# Editing a minibinder against a bacterial ArsR family transcriptional regulator

Target sequence: MNDQCCQIFHALGDKTRLKILELLKEKEICVTDICTHFDMTQPSISHHLDILKRAGLVSSEKRGREVYYTFKKDILVECCGKQFSVFDLALKPK

Starting binder: SPEDSRMAREHAGKILKLARSLEARAKRYAREGDMTPEEAREYIRAVKEEAKRRIGLLARGLLPP

Modelled complex:
């Protein structure tokens, strides 16, 4: 398993980050709007978004005064497809 | 949608079937001496946790059906 897959599973191990991805599953959303769904400060939400971005699960784009985030579903699908292959390879006969 | 829900349930079923197959193989390897019993238990635990994670992602709509 590569470093990106390790970062992906770490990023998915937090309920706040899972909720952020759920908000992004249908459309891109600006950071300000994401924050309205949580009882947390914007710097705290931005920290979670940075973790997701470093894992490759989201990308960001500045549009005017706002920063918009997009869920990168293809990265998650690719990593999940590889993970069970790792389990199968670990059981190969000696 | 109803079709997406059906496809997600089918995908979850395939995940569970694969996990059971890997579990059965690990148990066989332990019986045959190719793995220690402790190695097999740890492997099976990891497989079950991965299956649970993927099924959870399907239920949340984060993994395509």
């Amino acid at each position: 398993m590569n470093d990106q897959c390790c970062q992906i599973f770490h990023a998915l191990g937090d309920k706040t980050r899972l909720k952020i991805l759920e908000l992004l599953k249908e459309k891109e959303i600006c950071v300000t709007d994401i924050c309205t769904h949580f009882d947390m400060t914007q710097p705290s939400i931005s920290h979670h978004l940075d973790i997701l971005k470093r894992a490759g699960l989201v990308s960001s784009e500045k549009r005017g005064r706002e920063v918009y985030y997009t869920f990168k579903k293809d990265i998650l699908v690719e990593c999940c497809g590889k993970q069970f292959s790792v389990f199968d390879l670990a059981l190969k006969p000696k | 949608s109803p079709e997406d829900s059906r496809m997600a349930r089918e995908h979850a079923g395939k995940i569970l079937k694969l996990a059971r197959s890997l579990e059965a193989r690990a148990k066989r390897y332990a019986r045959e001496g190719d793995m220690t019993p402790e190695e097999a238990r740890e492997y099976i635990r990891a497989v079950k946790e991965e299956a649970k994670r993927r099924i959870g992602l399907l239920a949340r709509g984060l993994l395509p059906p």

All structures and binding outcomes here were computed, and none was measured experimentally.

## Leu18Glu + Leu62Pro

All told, this candidate was predicted to bind more weakly than the starting design. Binder Leu18 had rested against target Phe84, and binder Leu62 against target Leu21, Glu22 and Phe71. The candidate could not be placed reliably. A charge beside an aromatic ring or a proline in a helix could each have been responsible.

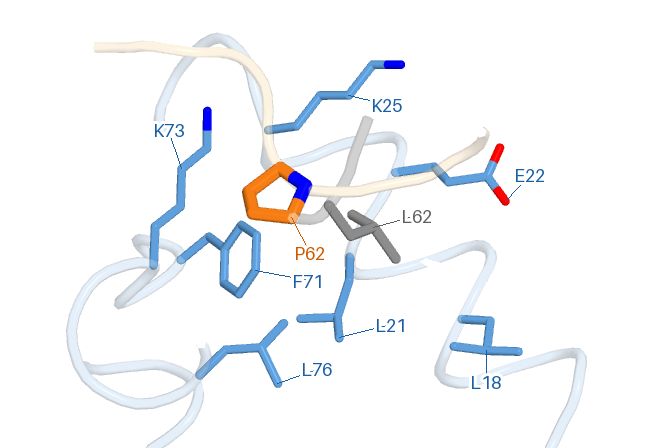
Leu62Pro overlaid on the earlier pose near target Leu21, Glu22 and Phe71, with the old side chain gray, the new orange and target residues blue. Only one of the repeated predictions is pictured each time, with dashes for its possible hydrogen bonds; some don't hold up in repeat predictions, and the text doesn't count them.

## Arg60Asp

Affinity was estimated to be lower than that of the current lead, still the starting design. In the binder's second helix, Arg60 had touched target Leu18 and formed a salt bridge with target Glu22. No dependable pose emerged with aspartate, which probably turned that attraction into repulsion.

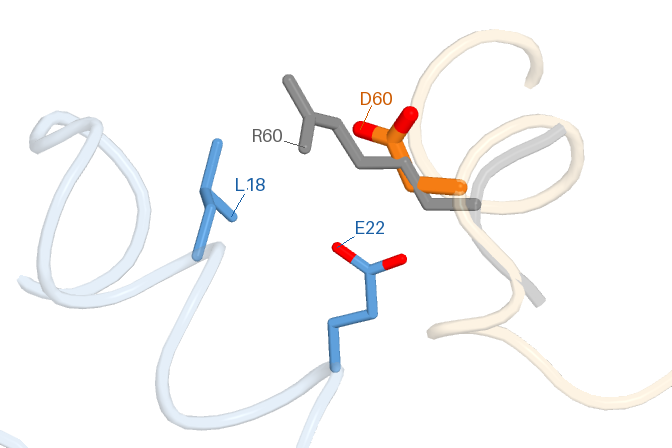
Arg60Asp with target Leu18 and Glu22.

## Leu18Ile

Leu18Ile left predicted binding essentially unchanged and was not kept. Both side chains met target Phe84 from the binder's first helix, suggesting that either hydrophobic shape served.

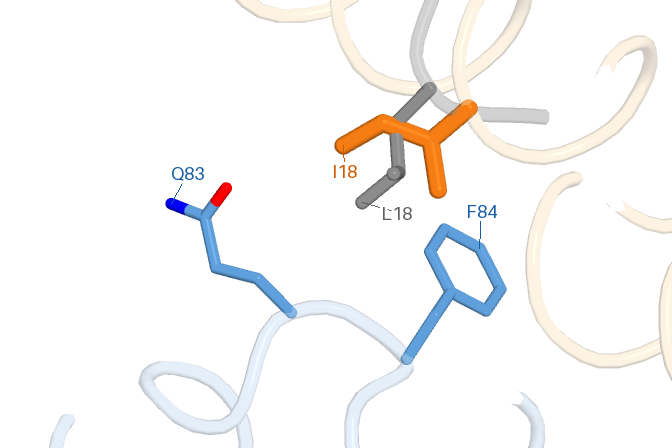
Leu18Ile with target Gln83 and Phe84.

## Gly61Asp

The Gly61Asp candidate lost predicted affinity. Near the end of the second helix, glycine had only grazed target Lys25. Aspartate left the pose uncertain, perhaps because its charge came too close to nonpolar surface or to target Glu22.

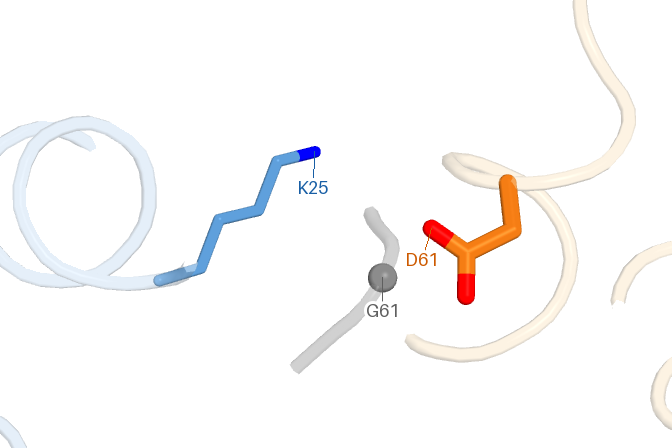
Gly61Asp overlaid on the earlier pose beside target Lys25.

## Gly61Leu

Overall, this candidate was predicted to bind far more strongly, and it became the current lead. Leucine nestled against target Leu21, Glu22, Phe71 and Leu76, largely taking over from binder Leu62. Binder Asp4 also gained a salt bridge with target Lys73, and binder Met7 reached target Val77. Position 61 apparently faced a mostly hydrophobic pocket that glycine could not fill and aspartate did not suit.

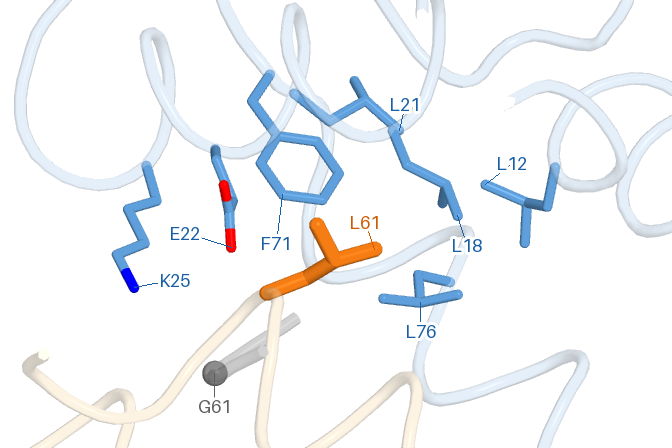
Gly61Leu among target Leu21, Glu22, Phe71 and Leu76.

## Tyr43Phe + Arg60Lys + Leu61Ile

Estimated affinity fell below that of the current lead. Phenylalanine still touched target Phe87 but lacked tyrosine's hydrogen bond to its backbone. Lysine lost the salt bridge to target Glu22 and the backbone hydrogen bond to target Lys25. Isoleucine traded target Leu21 and Glu22 for target Leu18. Any of these changes could have contributed.

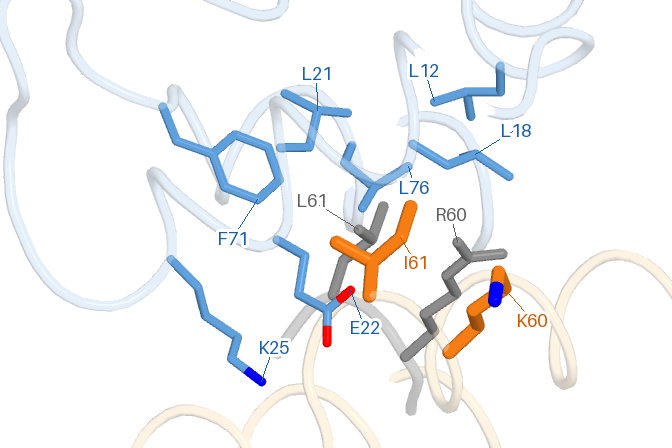
Leu61Ile and Arg60Lys with target Leu18, Leu21, Glu22 and Phe71.

## Asp34Glu + Met35Lys

These edits sharply weakened predicted binding. In the loop between the binder's helices, Asp34 had touched target Lys94, and Met35 target Leu91. No credible pose remained. Putting a charge against leucine was a plausible cause, although neither edit was tested alone.

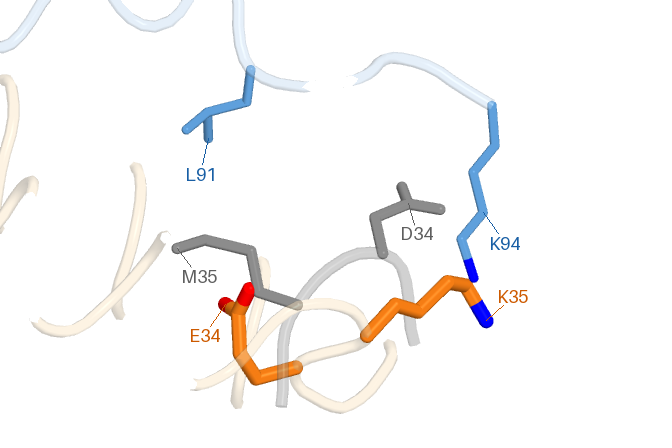
Met35Lys and Asp34Glu overlaid on the earlier pose beside target Leu91 and Lys94.

## Arg60Trp + Pro65Gln

This candidate lost affinity in the prediction. Tryptophan kept the backbone hydrogen bond to target Lys25, but not the contact with target Leu18 or the salt bridge to Glu22. Both it and the terminal glutamine, replacing a proline that had brushed Lys25, hydrogen-bonded to Glu22. Neutral partners may have been poor substitutes for arginine.

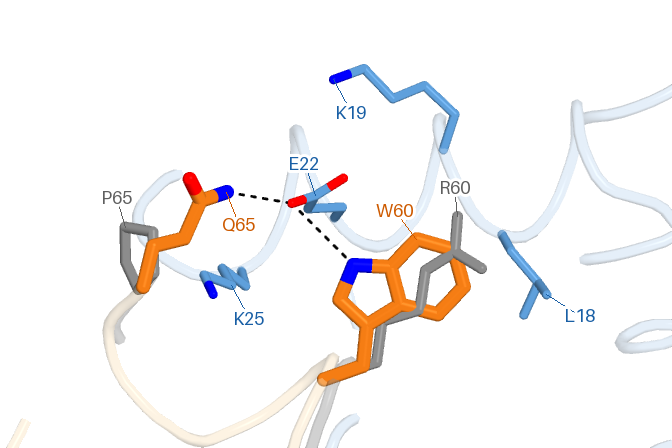
Arg60Trp and Pro65Gln with target Leu18, Glu22 and Lys25.

## Arg25Tyr

On balance, the candidate was predicted to bind more weakly. Neither the current lead's arginine nor the tyrosine touched the target consistently from this first-helix position. Binder Tyr43 lost its hydrogen bond to target Phe87, but the contacts offered no clear explanation.

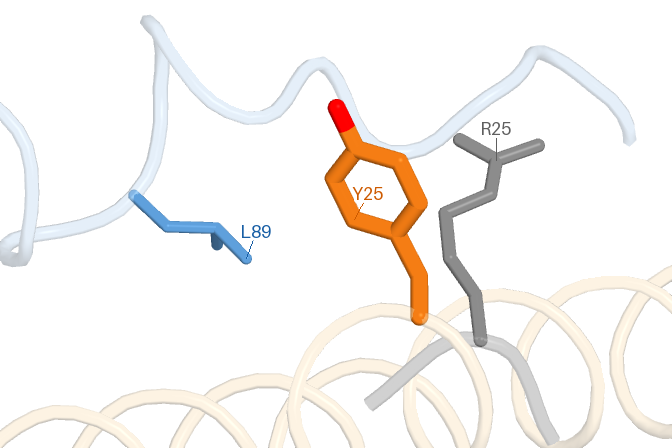
Arg25Tyr with target Leu89.

## Leu62Glu + Leu63Ile

Affinity was estimated to be far below the current lead's. Binder Leu62 had lain against target Lys73 and Val77, while the backbone of binder Leu63 had hydrogen-bonded to target Lys25. The pose became unreliable, possibly through lost hydrophobic packing or a disturbed binder tail.

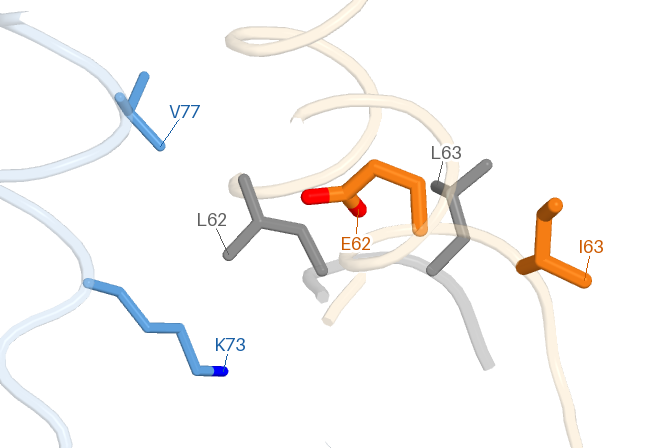
Leu63Ile and Leu62Glu with target Lys73 and Val77.

## Tyr43Phe + Arg54Leu

This pair strengthened predicted binding and was carried forward in the current lead. Both second-helix positions gave up hydrogen bonds to the target backbone. Phe43 contacted target Phe87 and Leu91, while Leu54 retained arginine's neighbors, target Phe9, Cys80 and Phe84. Nonpolar side chains probably suited this greasy surface better, though the credit could not be divided.

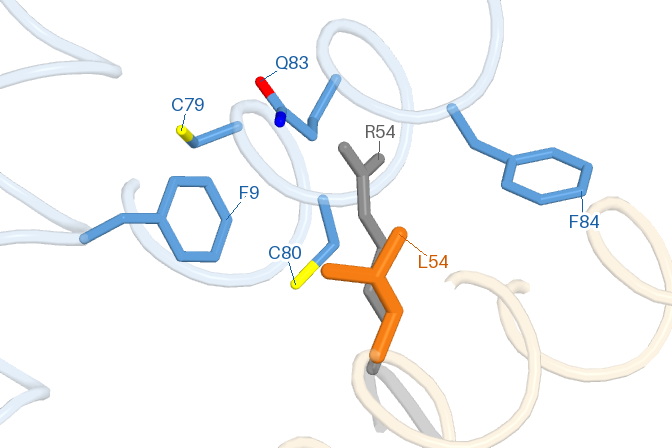
Arg54Leu with target Phe9, Cys80 and Phe84.

## His11Met + Ile15Met + Val47Met

This candidate gained greatly in predicted affinity and became the current lead. In the first helix, Met11 kept histidine's contact with target Val77 and added Gly81, while Met15 stayed on target Phe84. In the second, Met47 met target Phe84 and Phe87, as valine had. With partners so little changed, flexible methionines may simply have fitted more closely; none was tested separately.

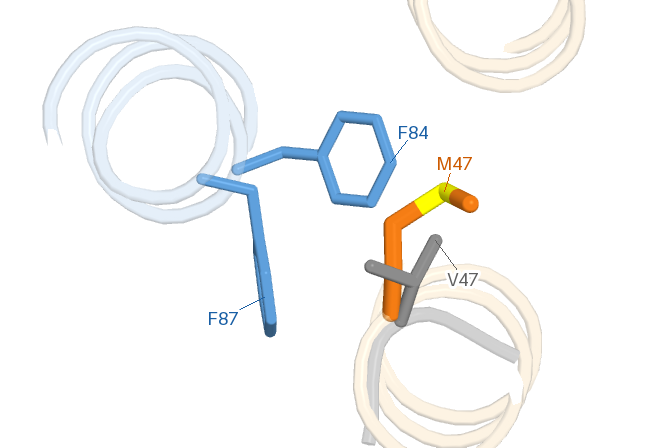
Val47Met with target Phe84 and Phe87.

## Leu22Val

All told, the candidate was predicted to bind no differently and was set aside. Leucine had reached from the first helix to target Phe87, Asp88 and Leu91; the shorter valine reached only Asp88. New hydrogen bonds from binder Arg25 and Tyr29 to the target backbone may have compensated.

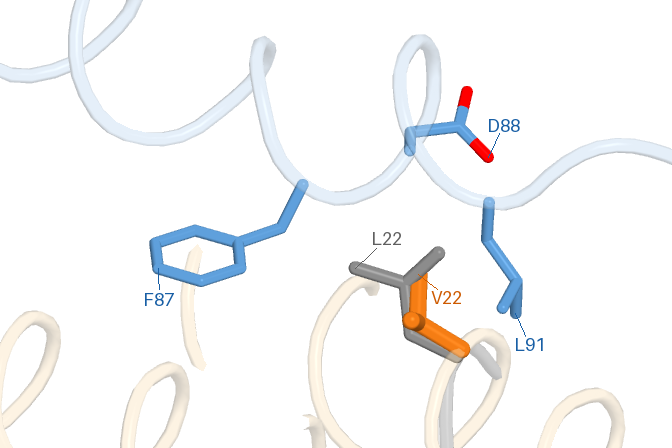
Leu22Val with target Phe87, Asp88 and Leu91.

## Met47Trp + Leu62Asn

Estimated affinity was much lower than the current lead's, and no trustworthy pose was found. Binder Met47 had fitted against target Phe84 and Phe87, and binder Leu62 against target Lys73. Tryptophan may have been too bulky, or asparagine too polar.

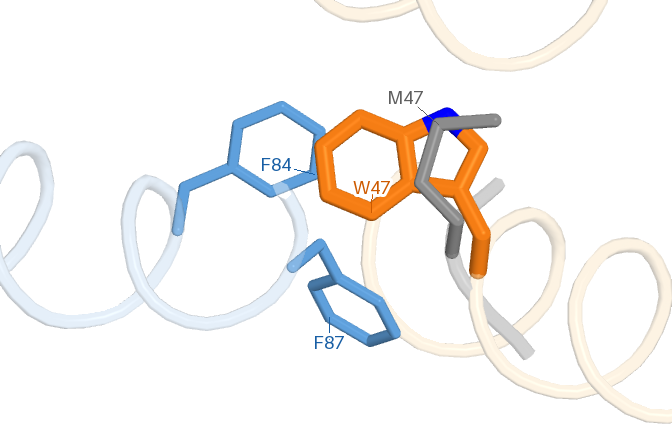
Met47Trp overlaid on the earlier pose beside target Phe84 and Phe87.

## Asp4Glu + Pro64Ala

These edits greatly weakened predicted binding, leaving the pose unresolved. Binder Asp4 had formed a salt bridge with target Lys73, while Pro64 in the binder's tail had scarcely met target Lys25. Since glutamate preserved the charge, the contacts did not explain so large a loss.

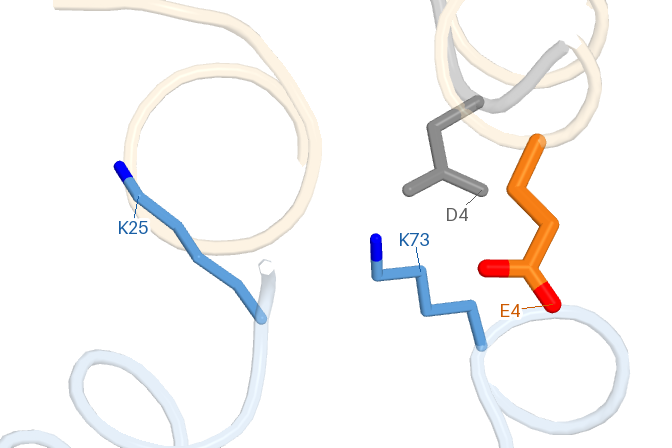
Asp4Glu with target Lys25 and Lys73.

## Arg9Tyr + Leu22Val

This candidate roughly kept its predicted affinity and was not adopted. Binder position 9, in the first helix, made no lasting target contact with either side chain. Val22 touched target Phe87 and Asp88 but missed Leu91, again at no evident cost.

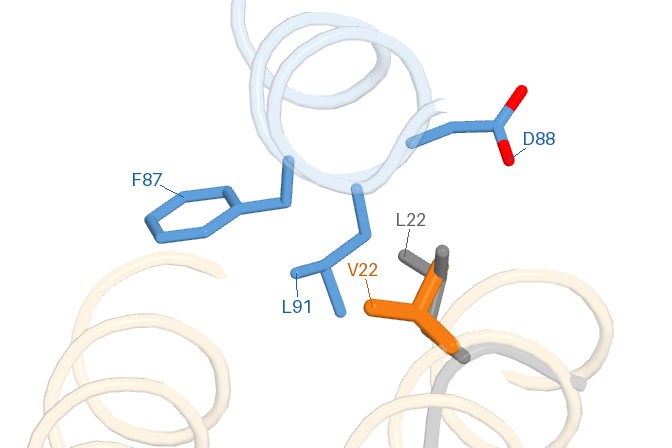
Leu22Val with target Phe87, Asp88 and Leu91.

## Asp4Ser + Leu22Val

Overall, binding was predicted to be about the same, and the current lead stayed. Serine replaced the salt bridge to target Lys73 with a hydrogen bond, while Val22 again missed target Leu91. In this combination, a negative charge at binder position 4 seemed dispensable.

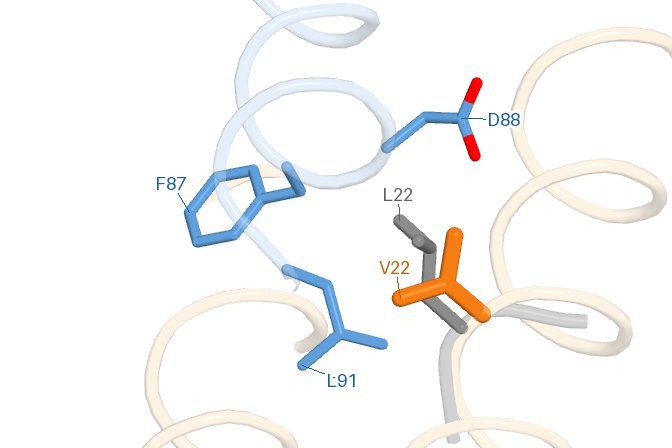
Leu22Val beside target Phe87, Asp88 and Leu91.

## The final design and what the target wants

The best design carried His11Met + Ile15Met + Tyr43Phe + Val47Met + Arg54Leu + Gly61Leu. It was predicted to bind far more strongly than the start, with a confidently modelled interface.

Final binder: SPEDSRMAREMAGKMLKLARSLEARAKRYAREGDMTPEEAREFIRAMKEEAKRLIGLLARLLLPP

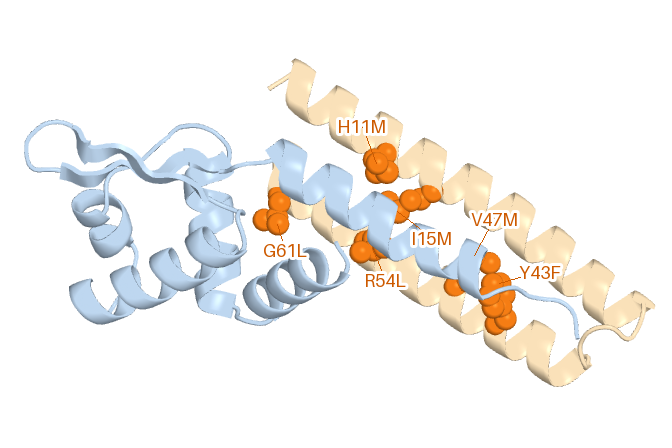
The final complex, with the target pale blue, the binder pale orange and side chains that differ from the start as orange spheres.

The predictions favored hydrophobic coverage of two target regions. The pocket formed by target Leu21, Phe71 and Leu76 suited leucine at binder position 61, the clearest single-edit gain. The stretch through target Val77, Cys80, Phe84, Phe87 and Leu91 suited methionines at binder positions 11, 15 and 47, phenylalanine at 43 and leucine at 54, although these were supported only in groups.

Among polar contacts, the predictions favored arginine at binder position 60, opposite target Glu22. Binder position 18 tolerated isoleucine, 22 valine and, alongside that valine, 4 serine and 9 tyrosine.

They argued against aspartate at binder positions 60 and 61 and tyrosine at 25. Less certainly, because the edits came in pairs, they discouraged charges at binder positions 18 and 35, tryptophan at 47, and replacing Leu62 or the tail residues after it.